Interviewer: The target is a tetratricopeptide repeat protein from Muribaculaceae: MSIPSHILNLIENNAVDEAIVSLDRFIEESGDSAEAYFQRGKLHWQAGHRREAINDYHRAVDIDSASPAREALRLSMSIMNFYNTDLYNP

The starting antibody Fv, numbered sequentially along each chain, is: VH: QVQLVQSGGGLVQPGGSLRVSCAASGFTLSEYDMDWVRQAPGKGFEWVGRSENLQQNYTTEYAASVRGRFTISRHTSEDLLYLELNTVKTEDTAVYFCARAILYESPYGLLRLITDIWGQGTMVTVSS VL: DIQMTQSPSSVSASVGDRVIITCRASQGISYFVAWYQQKPGRAPRLLIYDGRNLHSGVPSRFSGRGSGTEFTLTINSLQPEDFATYYCQQDYREQLTFGGGTKVEIK

Designer: All structures and outcomes here are computed predictions, untested by experiment.

Interviewer: The first trial makes light D91T and R93Y in CDR-L3. What happens?

Designer: They are predicted to destabilize the complex severely. Light Asp91 forms a salt bridge with target Arg51, and light Arg93 with target Asp24. Neutral replacements cannot keep either, but the variant has no reliable pose, and neither mutation can be blamed alone.

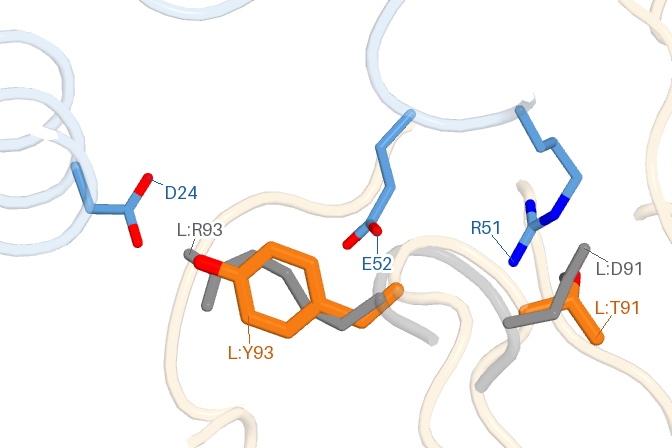
Light D91T and R93Y overlaid on the earlier pose, with old side chains gray, new ones orange, and target Asp24, Arg51 and Glu52 blue. Dashes in these pictures mark polar contacts in a single prediction; the description keeps to bonds found in a majority of the models.

Interviewer: And heavy Y104V with Y108F, in CDR-H3?

Designer: That scores far below the start. Heavy Tyr104 rests against target Leu87, while heavy Tyr108 only grazes target His58. Losing the ring at 104 may matter, though the variant's placement is uncertain.

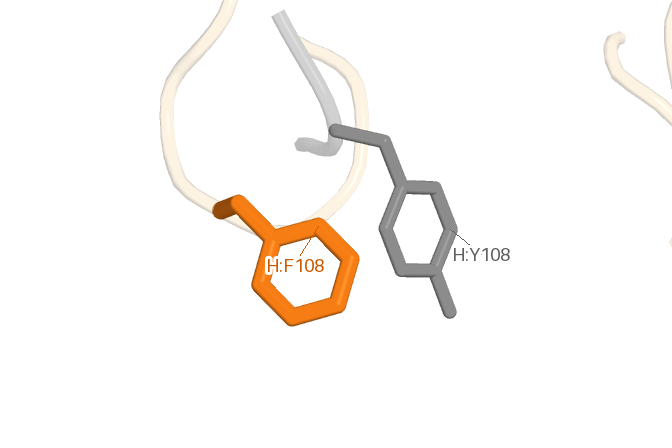
Heavy Y108F overlaid on the earlier pose, with no target residue near enough to draw.

Interviewer: What about heavy G109Y, in the same loop?

Designer: It is predicted to weaken binding. The glycine just brushes target His58, and the tyrosine cannot be placed confidently. Perhaps the loop needs glycine's small size or flexibility.

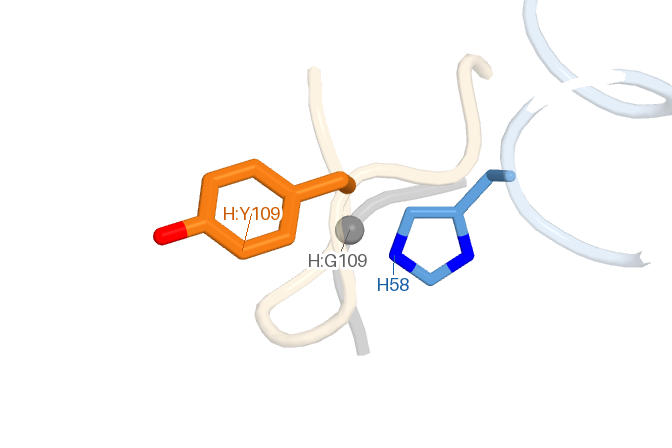
Heavy G109Y with target His58.

Interviewer: And heavy L103I, also in CDR-H3?

Designer: This mutation is predicted to be advantageous and becomes the running best. Leucine lies against target Arg51, whereas isoleucine meets target Met80, as heavy Leu111 now does too. Branching nearer the backbone may fit that hydrophobic patch better.

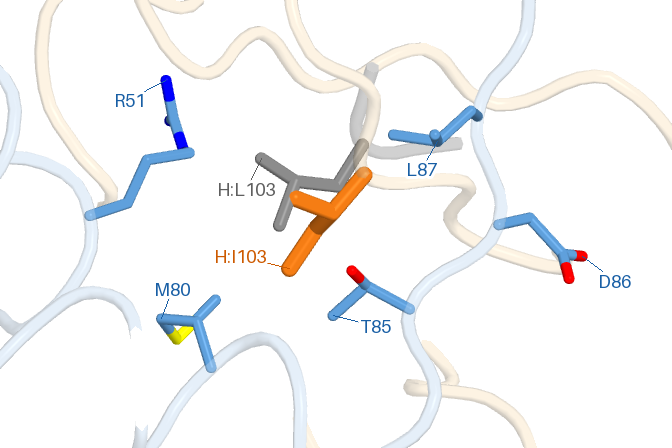
Heavy L103I with target Arg51, Met80 and Leu87.

Interviewer: How do heavy Y104P and L110H fare?

Designer: They are predicted to be very damaging. In the running best, heavy Tyr104 contacts target Tyr88, and heavy Leu110 lies across target Asn55 and His58. No dependable pose emerges, but proline constrains the backbone and histidine adds polarity, so either could disrupt CDR-H3 packing.

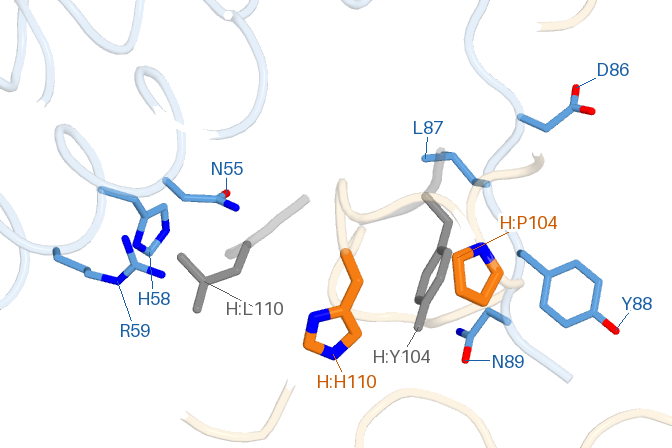
Heavy Y104P and L110H overlaid on the earlier pose, with target Asn55, His58 and Tyr88.

Interviewer: What if light D91T comes with light E94D?

Designer: This pair is predicted to stabilize the complex and is carried forward. Light Thr91 keeps the backbone hydrogen bond to target Arg51 but loses the salt bridge. Light Glu94 sits against target His49 and Glu52; the shorter aspartate forms a salt bridge with Arg51 and a backbone hydrogen bond to Glu52, despite their like charges. Position 94 may thus take over the charge pairing.

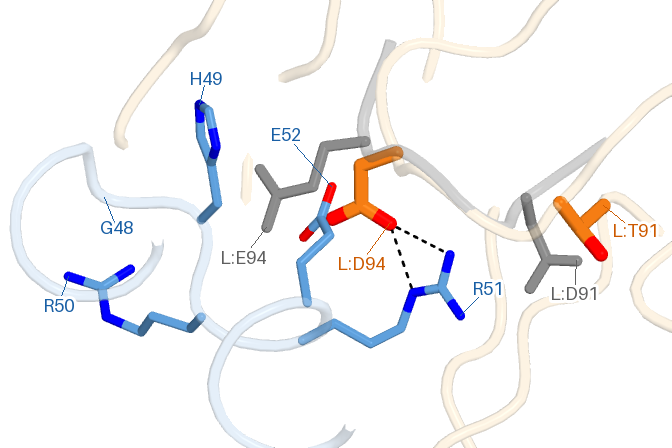
Light D91T and E94D with target His49, Arg51 and Glu52.

Interviewer: Next, heavy Q56D in CDR-H2 and D116N in CDR-H3?

Designer: Predicted binding weakens sharply. Heavy Gln56 hydrogen-bonds to target Arg50 and the Met80 backbone, and heavy Asp116 to target Tyr88. Aspartate cannot donate hydrogen bonds as glutamine does, which might matter, but the new contacts are unresolved.

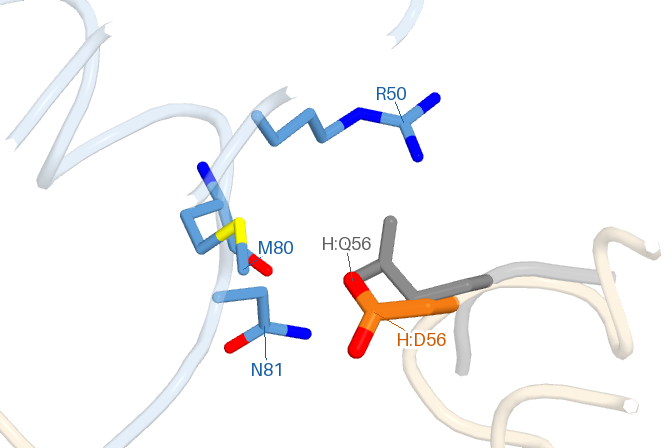
Heavy Q56D overlaid on the earlier pose, with target Arg50, Met80 and Asn81.

Interviewer: And heavy E105D with S106F, in CDR-H3?

Designer: They score far below the running best. Both acids at 105 only skim target Met77 and Asp86. The serine has no steady contact, and phenylalanine hardly reaches target Tyr88. These contacts explain little, though the pose shifts and heavy Leu111 loses target Phe82.

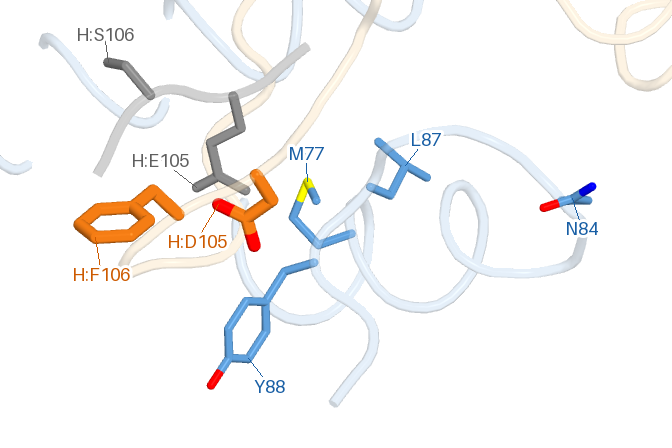
Heavy E105D and S106F with target Met77, Asn84 and Tyr88.

Interviewer: What does heavy Q55A do in CDR-H2?

Designer: It is predicted to be tolerated, with no clear gain, and is not kept. Glutamine's faint contact with target Asn81 gives way to alanine resting on target Tyr83, apparently an even trade.

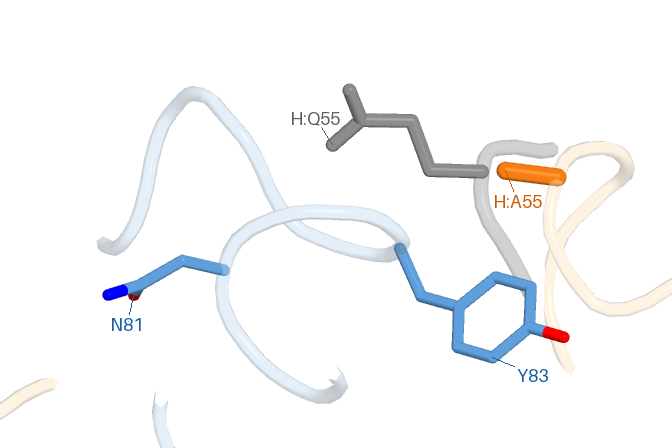
Heavy Q55A with target Asn81 and Tyr83.

Interviewer: And heavy L111F, in CDR-H3?

Designer: It is predicted to destabilize the complex greatly. Both residues make backbone hydrogen bonds to target Arg51 and Asn55 and nestle against Arg51 and Ile54, but phenylalanine exchanges target Phe82 for Met77. With so much retained, I infer that the rigid ring fits poorly beside this helix.

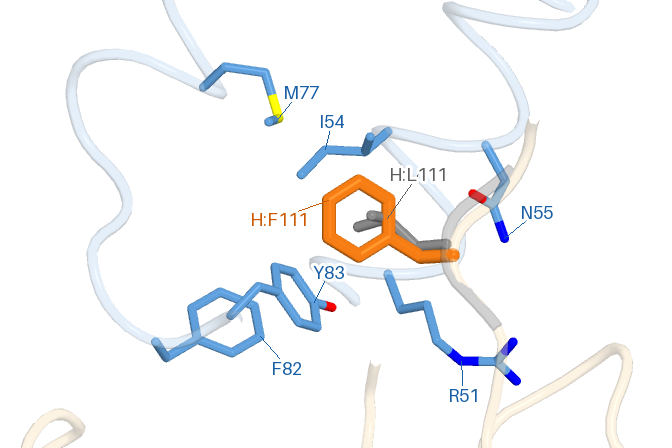
Heavy L111F with target Arg51, Ile54, Met77 and Phe82.

Interviewer: How about heavy L113P with light T91I?

Designer: The pair is predicted to be highly damaging. Both positions meet target Arg51, heavy Leu113 through packing and light Thr91 through its backbone. Proline could distort CDR-H3, or isoleucine crowd the arginine, but there is no trustworthy pose to decide.

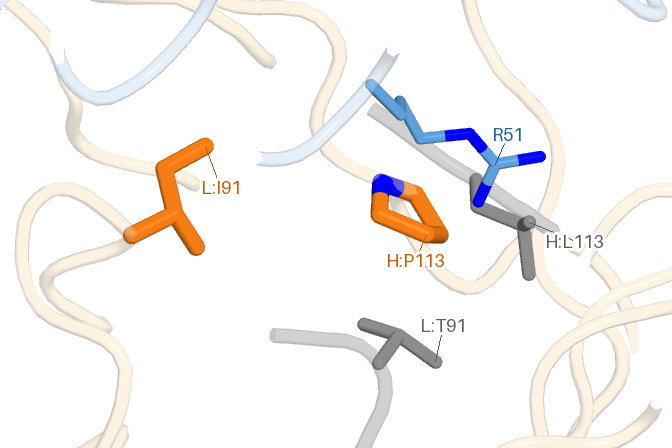
Heavy L113P and light T91I with target Arg51.

Interviewer: And heavy L110S with light Q27Y, in CDR-L1?

Designer: This trial scores far below the running best. Light Tyr27 presses on target Asp24 and Glu28, which glutamine only grazes, and hydrogen-bonds to target Arg40. However, heavy Ser110 gives up most of leucine's contact with target Asn55 and His58, a loss that may outweigh those gains.

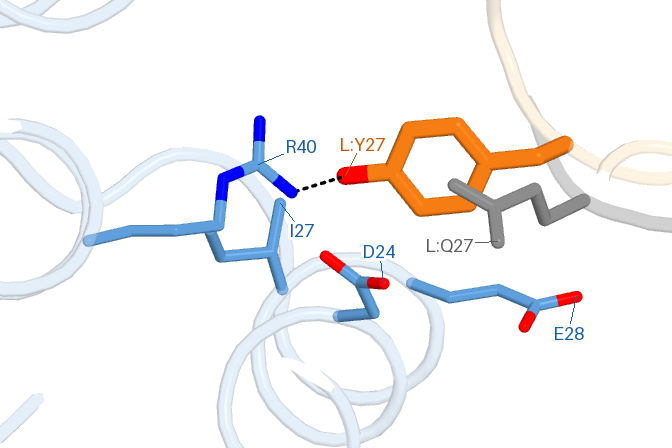
Light Q27Y with target Asp24, Glu28 and Arg40.

Interviewer: What about light S56G, in CDR-L2?

Designer: It scores about level, so the running best stays. Serine scarcely meets target Pro90 and glycine has no steady contact, suggesting a peripheral position.

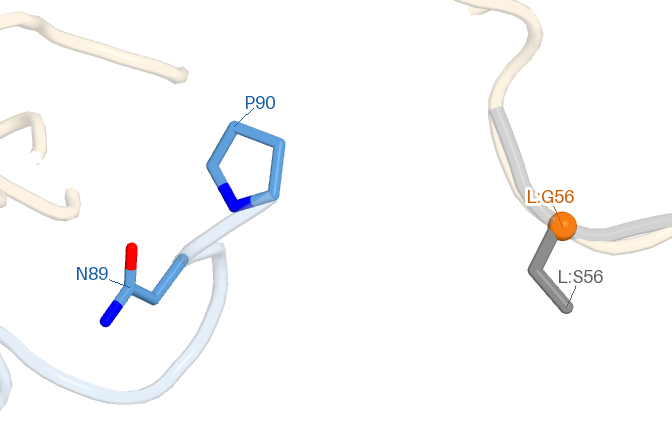
Light S56G with target Asn89 and Pro90.

Interviewer: And light G28L in CDR-L1 with Q95F in CDR-L3?

Designer: Together they are predicted to weaken binding. Leucine keeps glycine's backbone hydrogen bond to target Glu28 and adds packing there, while light position 95 stays marginal to target Glu52. The contacts do not explain the decline.

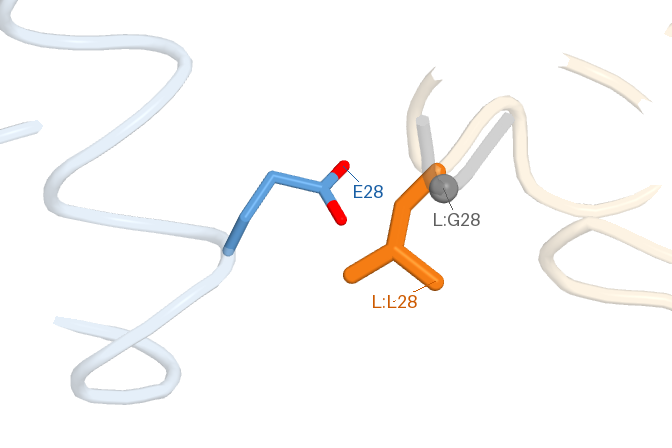
Light G28L with target Glu28.

Interviewer: What follows from heavy R112T in CDR-H3 and light Y92D in CDR-L3?

Designer: They are predicted to strengthen binding, and both are kept. Light Tyr92 leans on target Arg59 and hydrogen-bonds to target Arg40. Aspartate instead forms a salt bridge with Arg59, retaining the backbone bond to target Arg51. Heavy position 112 only brushes Arg51 either way. The pose shifts, and heavy Asn53 and Gln55 gain hydrogen bonds to the backbones of target Tyr83 and Phe82, respectively. Both mutations make the binder more negative, which may suit this arginine-rich surface.

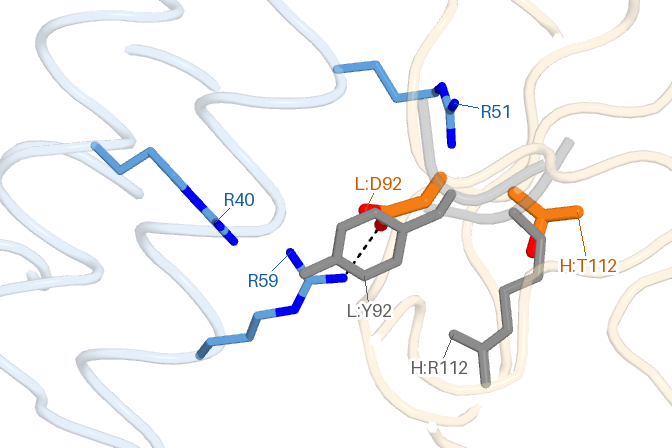
Heavy R112T and light Y92D with target Arg40, Arg51 and Arg59.

Interviewer: And heavy N53S in CDR-H2 with heavy L111S?

Designer: The predicted damage is large. Heavy Ser53 loses the bond to target Tyr83. Heavy Ser111 keeps its backbone bond to target Asn55 but loses the one to Arg51, along with leucine's packing against target Arg51, Ile54, Met77 and Met80. The pose also moves. Lost hydrophobic contact is a plausible cause, though the mutations are not separated.

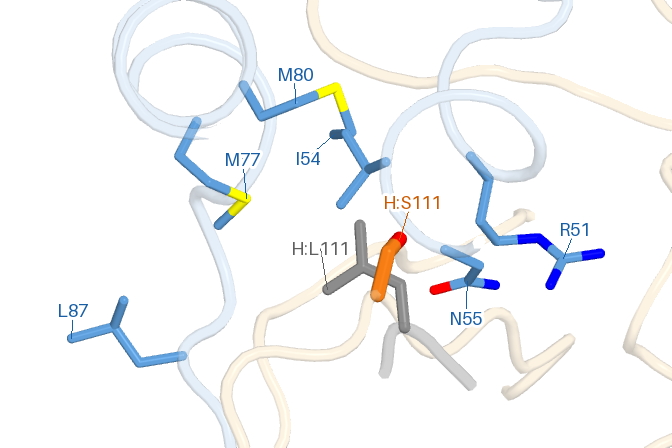
Heavy L111S with target Arg51, Ile54, Asn55, Met77 and Met80.

Interviewer: Which design is best overall?

Designer: The one carrying heavy L103I and R112T with light D91T, Y92D and E94D. It scores far above the start, with a confidently predicted interface: VH: QVQLVQSGGGLVQPGGSLRVSCAASGFTLSEYDMDWVRQAPGKGFEWVGRSENLQQNYTTEYAASVRGRFTISRHTSEDLLYLELNTVKTEDTAVYFCARAIIYESPYGLLTLITDIWGQGTMVTVSS VL: DIQMTQSPSSVSASVGDRVIITCRASQGISYFVAWYQQKPGRAPRLLIYDGRNLHSGVPSRFSGRGSGTEFTLTINSLQPEDFATYYCQQTDRDQLTFGGGTKVEIK

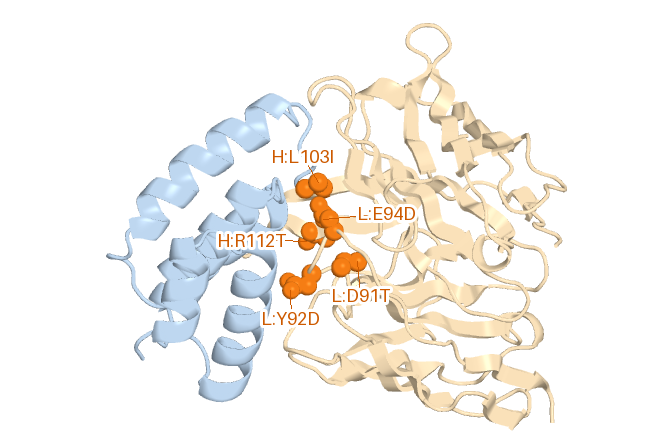
The final complex, with the target pale blue, the binder pale orange and the changed side chains as orange spheres.

Interviewer: What does this target want from a binder?

Designer: The predictions favor surrounding target Arg51 and its helix with aliphatic side chains from CDR-H3: isoleucine at heavy 103 and leucines at 110, 111 and 113. Positions 103 and 111 also reach target Met80, while heavy Tyr104 lies on the target's loop at Tyr88 and Pro90.

They also favor complementary charges: light Asp94 for target Arg51, light Asp92 for target Arg59, light Arg93 for target Asp24, and heavy Glu52 for target Arg50.

They disfavor tyrosine at heavy 109 and phenylalanine at heavy 111. Paired mutations also caution, less directly, against new prolines in CDR-H3, polar replacements for its contacting leucines, and disturbing the hydrogen bonds of heavy Gln56. Extra contacts from bulkier side chains do not by themselves mean stronger predicted binding.